# Mutating a minibinder against Brucella suis elongation factor P

The target was elongation factor P from Brucella suis biovar 1, a protein that helps ribosomes translate runs of proline.

Target sequence: MKINGNEIRPGNVIEHEGGLWVAVKTNAVKPGKGGAYNQVELKNLINGTKLNERFRAAETVERVRLEQKDFSFLYEQGEALIFMDTETYEQLELQKDFVGDRAAFLQDGMMVTVELYEEKPIGIRLPDQVTLAITEADPVVKGQTAASSYKPAVLENGIRILVPPFIASGERVIVDTNELTYISRA

Starting binder, 65 residues: NRARRARIAKQIANLEATIKDLKQFREAYRQMGDSPRVRKRVHQLSVQIRHHERMLAEQKRELAQ

Computed backbone of the complex, before any changes:
Amino acid sequence: MKINGNEIRPGNVIEHEGGLWVAVKTNAVKPGKGGAYNQVELKNLINGTKLNERFRAAETVERVRLEQKDFSFLYEQGEALIFMDTETYEQLELQKDFVGDRAAFLQDGMMVTVELYEEKPIGIRLPDQVTLAITEADPVVKGQTAASSYKPAVLENGIRILVPPFIASGERVIVDTNELTYISRA
Amino acid sequence: NRARRARIAKQIANLEATIKDLKQFREAYRQMGDSPRVRKRVHQLSVQIRHHERMLAEQKRELAQ
Repeated sequence: MKINGNEIRPGNVIEHEGGLWVAVKTNAVKPGKGGAYNQVELKNLINGTKLNERFRAAETVERVRLEQKDFSFLYEQGEALIFMDTETYEQLELQKDFVGDRAAFLQDGMMVTVELYEEKPIGIRLPDQVTLAITEADPVVKGQTAASSYKPAVLENGIRILVPPFIASGERVIVDTNELTYISRA
Repeated sequence: NRARRARIAKQIANLEATIKDLKQFREAYRQMGDSPRVRKRVHQLSVQIRHHERMLAEQKRELAQ
């Protein structure tokens, strides 16, 4: 689908110079001299490289729509992560390297969204928040105030995070899967 | 119609394959011994298998309509 350079918005995916790119930031500019253009920060969907480009306002750009399909996580086998399409029940195998460090948050039956280009997986989104138990944390100290003294803790999946000092081992907490941060008690 | 029935039949076949794979994976864990870790994983897989067996039964009812 063709769009004009001034129509590029954050979240749009474009085909540009032989690659697939997502627009991260855009800034429309109308200089005192010269034509209007759109300053776009692009991120390559395959390798994560960032690129700053200027697109003339009327320039033709190829916008790509990715397919998004929901999968449920089945199990891990070695370096493979096995998912099932929630509509067709077809299995999809993804490698741990493809999912990255966030693979540690996968739980049996967890719903994920896979982004596909021409039936090939190119991205995956986990739920933004996951509830997990704390397996290790320093003891709660009587009289200690919360705000200035976050302490290390270990989640049941092995991920280390910082939590408020009142959090004890055995508690369940809500964690941000993108930033790897404590949000609240469950 | 014929397209709907073909789609549901394919879904049934896919679920049967998933259940078979989960059962094989559970058996592989059972052969690793009888530790608390193995028992926990066997239990988790059994929960998954039962869940998918319920889904299979639902799809078979849809096919029979």

The target's site comprised strand residues F73, L74, Y75, E76, Q77, M84, Y89, E90, Q91 and G109, and loop residues E87, T88 and D108. Two binder helices faced it. All structures and outcomes here came from computer prediction, and none from an assay. Each variant was made from, and compared with, the best design so far, called the baseline. Mutations always refer to the binder.

## K10L/D21I/Q59K

On helix 1, K10 formed a salt bridge with target E90 and D21 hydrogen-bonded to target Q91; on helix 2, Q59 lay against target Y89. Predicted binding was greatly reduced, and the complex could not be modelled reliably. Removing two polar interactions at once may have contributed, but no mutation was isolated.

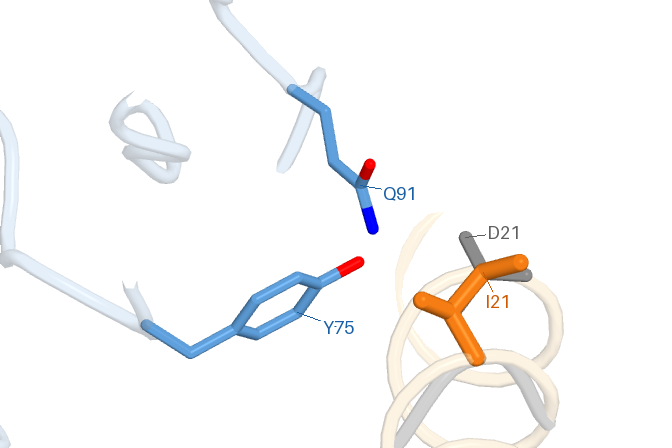
D21I near target Y75 and Q91, overlaid on the baseline pose, with the old side chain gray, the new one orange and target residues blue. Here and below, any dashes link polar atoms that lie close in one sampled model; only those that persist from model to model count as bonds in the text.

## Q11K/H43Q/Q48F

Q11 hydrogen-bonded to the target's E87 backbone and touched T88 and Y89. On helix 2, H43 had no consistent partner, while Q48 hydrogen-bonded to target D108 and the L74 backbone. The variant ranked far worse. Its placement was too uncertain to show which change mattered.

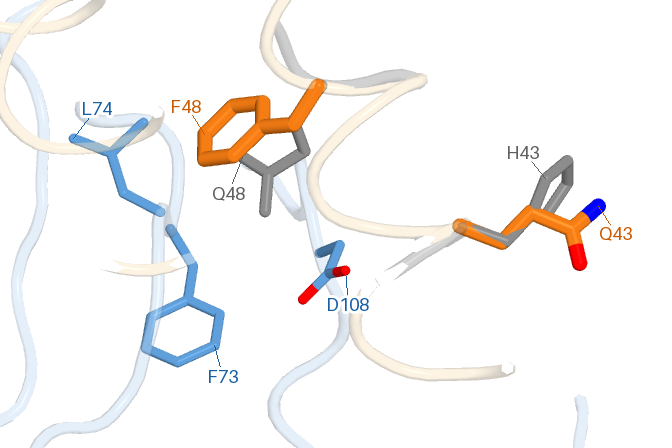
Q48F and H43Q overlaid on the baseline pose, with target F73, L74 and D108.

## Y29Q

Y29, on helix 1, made no lasting contact with the target. Replacing it was predicted to improve binding. Glutamine made no lasting contact either, so the interface did not explain the gain. Y29Q entered the baseline.

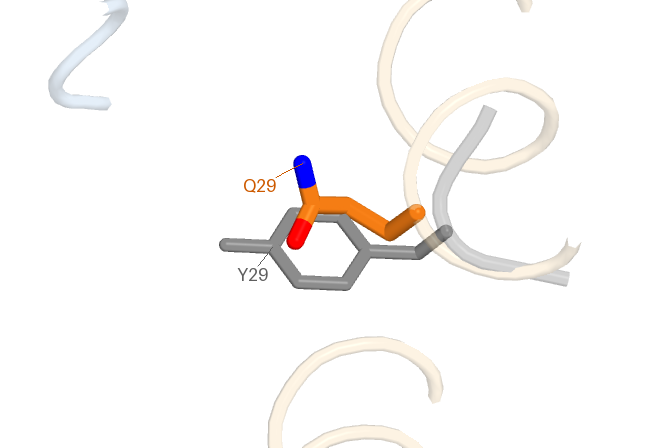
Y29Q, with no target residue close enough to draw.

## Q44K

Q44, on helix 2, only grazed target D108. Lysine here was predicted to be damaging. It too only grazed D108, and binder R41 lost its salt bridge to that residue. The added positive charge may have disturbed an already basic stretch of helix, though the lost bridge need not have been the cause.

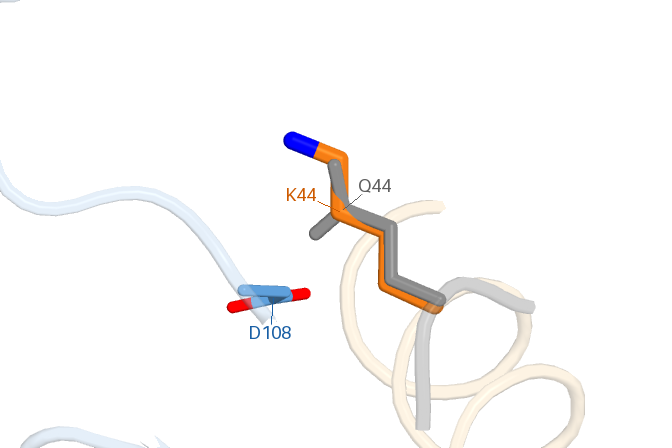
Q44K beside target D108.

## F25H

F25, on helix 1, rested against target Y75 and Q77. With histidine, predicted binding was improved. H25 kept the Y75 contact and hydrogen-bonded to the target's E76 backbone. A smaller, more polar side chain may have suited this edge of the site, and the mutation was carried forward.

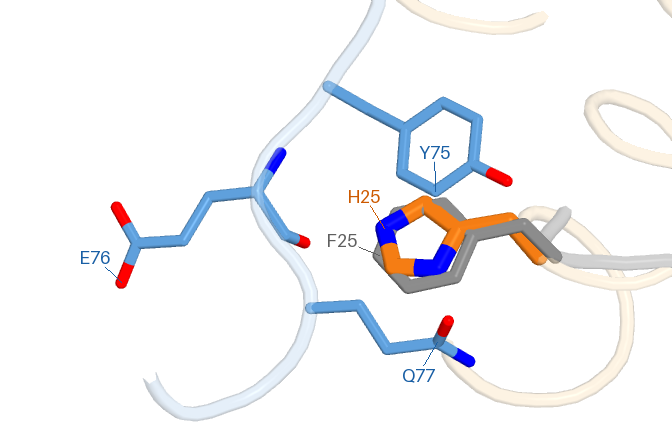
F25H with target Y75, E76 and Q77.

## L15P/L22M/Q44H

On helix 1, L15 contacted target M84 and Y89, and L22 contacted target Y75; Q44 skimmed target D108. The combination was predicted to impair binding severely and gave no dependable binding geometry. Proline, which cannot donate a helical backbone hydrogen bond, was a plausible cause but was not tested alone.

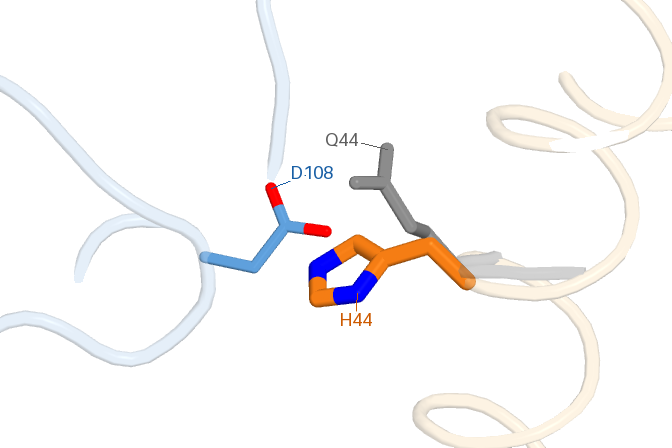
Q44H overlaid on the baseline pose near target D108.

## Q11R/T18V/Q48F

Q11 held the target's E87 backbone and touched T88 and Y89. T18, on helix 1, lay against target L74 and M84 and hydrogen-bonded to Q91. Q48 bonded to the target's L74 backbone and touched D108. Together, the mutations were expected to enhance affinity, and all three joined the baseline.

R11 preserved the glutamine's contacts. V18 fitted against target L74, M84 and Q91, and F48 covered L74, D108 and G109. Added nonpolar contact around L74 may have outweighed the lost hydrogen bonds, although credit could not be divided. Binder K10 also lost its salt bridge to E90, and H25 its bond to E76. Q48F had appeared in a much poorer combination earlier, a reminder that a group's outcome does not describe each member.

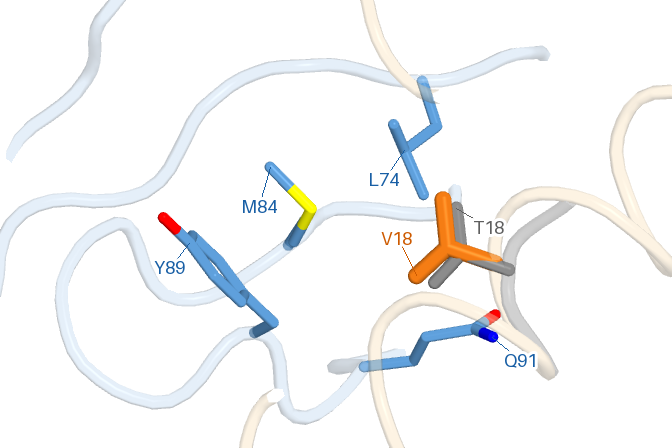
T18V among target L74, M84, Y89 and Q91.

## R11I/R41V/F48T

R11 bonded to the target's E87 backbone and touched T88 and Y89, R41 on helix 2 paired with target D108, and F48 covered target L74, D108 and G109. This variant ranked worse. I11 touched only Y89, V41 had no regular partner, and T48 scarcely reached D108. Binder D21 and Q59 also lost contact with Y75 and Y89, respectively. The shorter side chains probably left too much of the site uncovered, even though H25 regained its contacts with E76 and Q77.

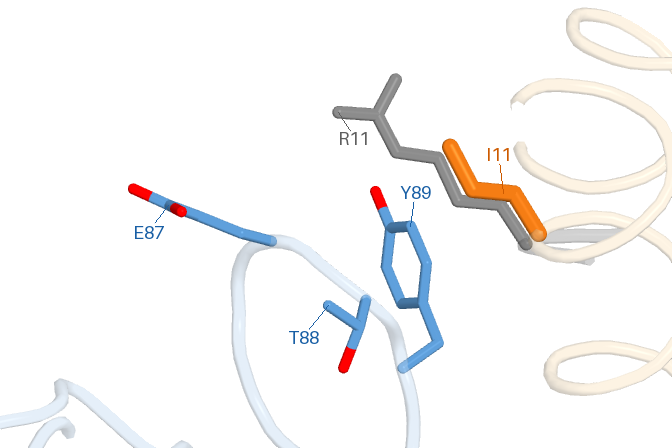
R11I with target E87, T88 and Y89.

## L22K

L22 sat against the target's Y75. This single change was expected to reduce affinity sharply, and the binder could no longer be placed with confidence. A likely reason was the cost of partly burying a positive charge near target L74 and Y75.

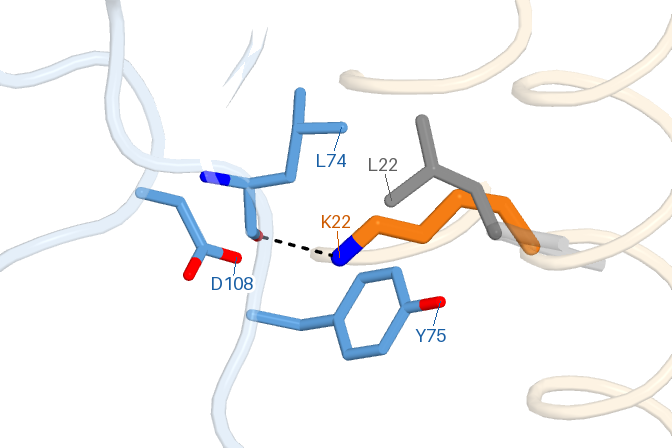
L22K with target L74, Y75 and D108.

## R41L

R41 formed the salt bridge with target D108. With leucine, predicted binding was essentially unchanged, and the baseline was kept. L41 made no persistent target contact, so the bridge appeared dispensable, as solvent-exposed ion pairs often are. Its loss was therefore a weak explanation for the Q44K and R11I/R41V/F48T results.

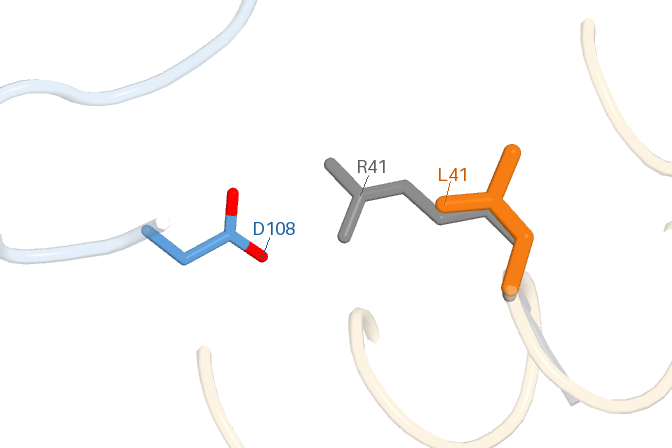
R41L near target D108.

## R11Q/H25L/Q59E

R11 engaged target E87, T88 and Y89, H25 touched target Y75, and Q59 touched target Y89. Predicted binding was heavily reduced, with no trustworthy model of the complex. E59 might have been repelled by the acidic surroundings of Y89, but the three effects could not be separated.

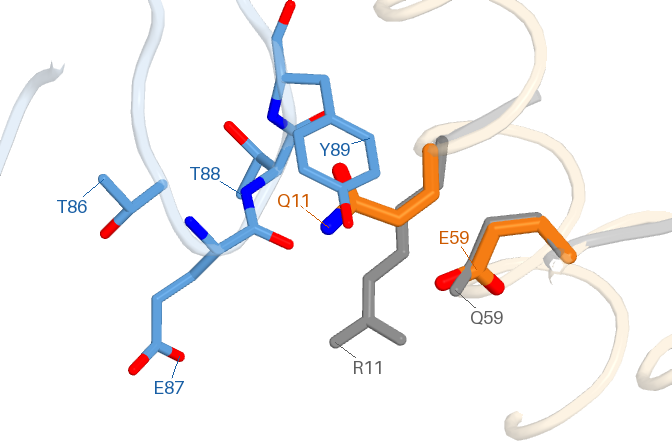
R11Q and Q59E overlaid on the baseline pose, with target T86, E87, T88 and Y89.

## L22V

L22 leaned on target Y75. Shortening it to valine was predicted to impair binding. V22 still reached Y75, but three other binder contacts disappeared: V18 with target L74, D21 with Y75, and F48 with D108. The short, β-branched side chain may have shifted how both helices sat on the target.

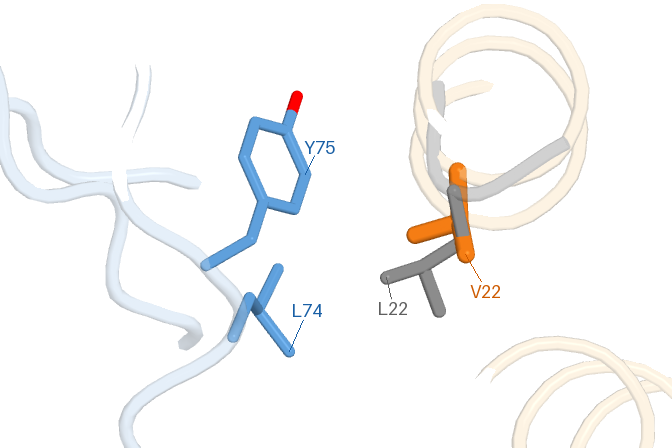
L22V with target L74 and Y75.

## F48Y

F48 lay across target L74, D108 and G109. Tyrosine was predicted to be tolerated, without displacing the baseline. Y48 retained those contacts and added hydrogen bonds to the target's F73 and G109 backbone, while binder K10 recovered its bridge to E90. The new bonds perhaps only repaid the cost of removing water from the polar groups.

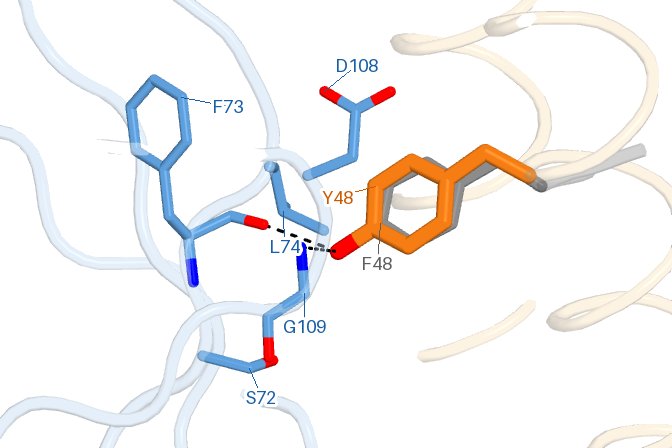
F48Y with target S72, F73, L74, D108 and G109.

## V18Y/L22W/M55I

V18 nestled among target L74, M84 and Q91, L22 met target Y75, and M55 on helix 2 met target Y89. The variant ranked much worse and had no well-defined position on the target. Two large aromatic rings, one helical turn apart, may have overfilled the interface, though M55I could also have contributed.

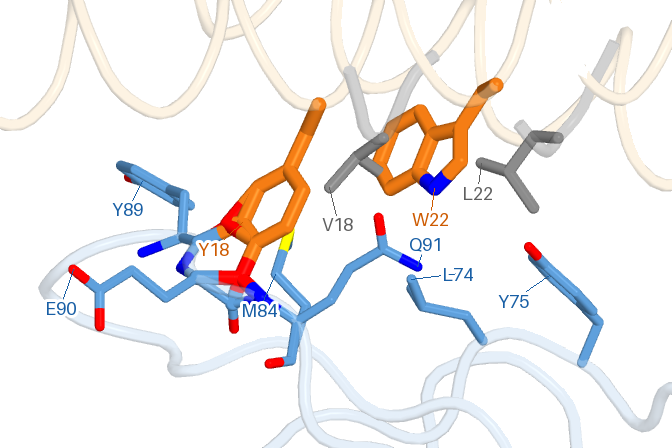
V18Y and L22W with target L74, Y75, M84, Y89, E90 and Q91.

## L15I

In this baseline, L15 touched only target Y89. The swap left predicted binding about the same and was not kept. I15 also touched Y89, suggesting that either aliphatic shape could serve. Binder R11 lost its bond to the E87 backbone at no evident cost.

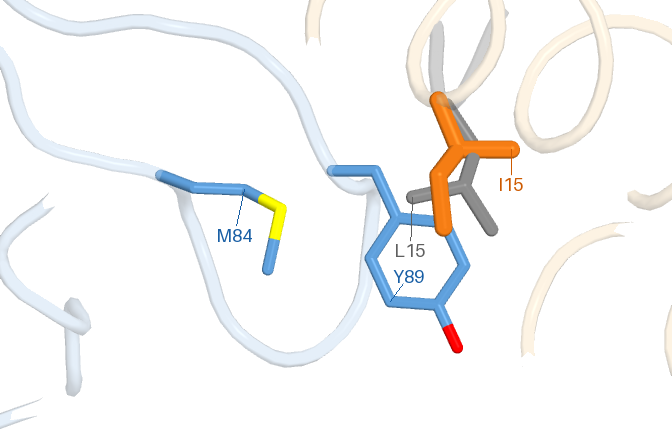
L15I with target M84 and Y89.

## R11Q

R11 bonded to the target's E87 backbone and lay along T88 and Y89. Restoring the original glutamine was predicted to be neutral, so R11 stayed. Q11 made the same contacts, implying that positive charge was unnecessary here. This suggested that T18V, Q48F or both had driven the gain from Q11R/T18V/Q48F, and that H25L, Q59E or both had driven the loss from R11Q/H25L/Q59E.

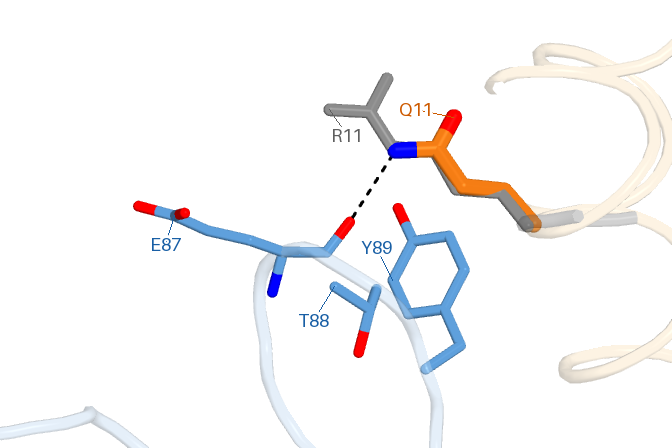
R11Q with target E87, T88 and Y89.

## L22Q/H25V/F48E

L22 and H25 both contacted target Y75, while F48 spanned target L74, D108 and G109. The variant ranked level with the baseline and was not adopted. Q22 and V25 both maintained contact with Y75, and E48 touched only D108. Glutamine may have offered leucine's reach without lysine's charge. The contacts did not explain why an acid was accepted beside D108, and the three changes could have offset one another.

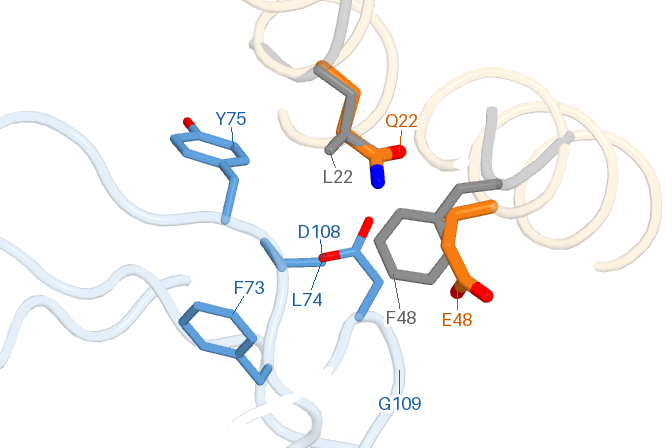
F48E and L22Q with target F73, L74, Y75, D108 and G109.

## The best design

The best design carried Q11R/T18V/F25H/Y29Q/Q48F. It ranked far better than the start, and its interface was predicted with confidence.

Final sequence: NRARRARIAKRIANLEAVIKDLKQHREAQRQMGDSPRVRKRVHQLSVFIRHHERMLAEQKRELAQ

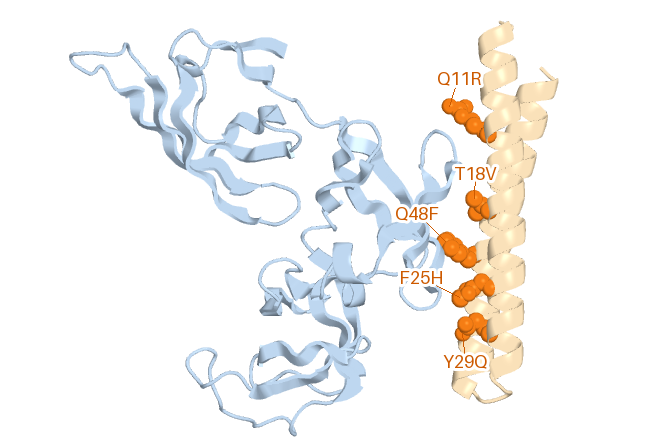
The final complex, with the target pale blue, the binder pale orange and the mutated side chains as orange spheres.

## What the target wanted

The predictions favored a binder covering target L74, Y75, M84 and Y89. On helix 1, compact valine at position 18 fitted among L74, M84 and Q91. Position 22, against Y75, appeared to need an uncharged side chain with enough reach: leucine, or glutamine in one combination. Histidine was preferred to phenylalanine at 25, arginine or glutamine served at 11, and leucine or isoleucine at 15. Binder N14 and D21 supplied hydrogen bonds to the target's T88 backbone and Q91, though neither was tested alone. Off the interface, glutamine was favored over tyrosine at 29.

On helix 2, phenylalanine and tyrosine at 48 ranked alike over target L74, D108 and G109, although one combination managed without a ring. Binder H52 covered target M84, and M55 and Q59 covered Y89. The salt bridges from binder K10 and R41 appeared optional, and extra hydrogen bonds did not reliably improve predicted binding.

The predictions argued most directly against lysine or valine at binder position 22 and lysine at 44. Proline at 15, bulky aromatics at 18 and 22, and a changed charge at 59 also warranted caution, but each appeared only alongside other mutations.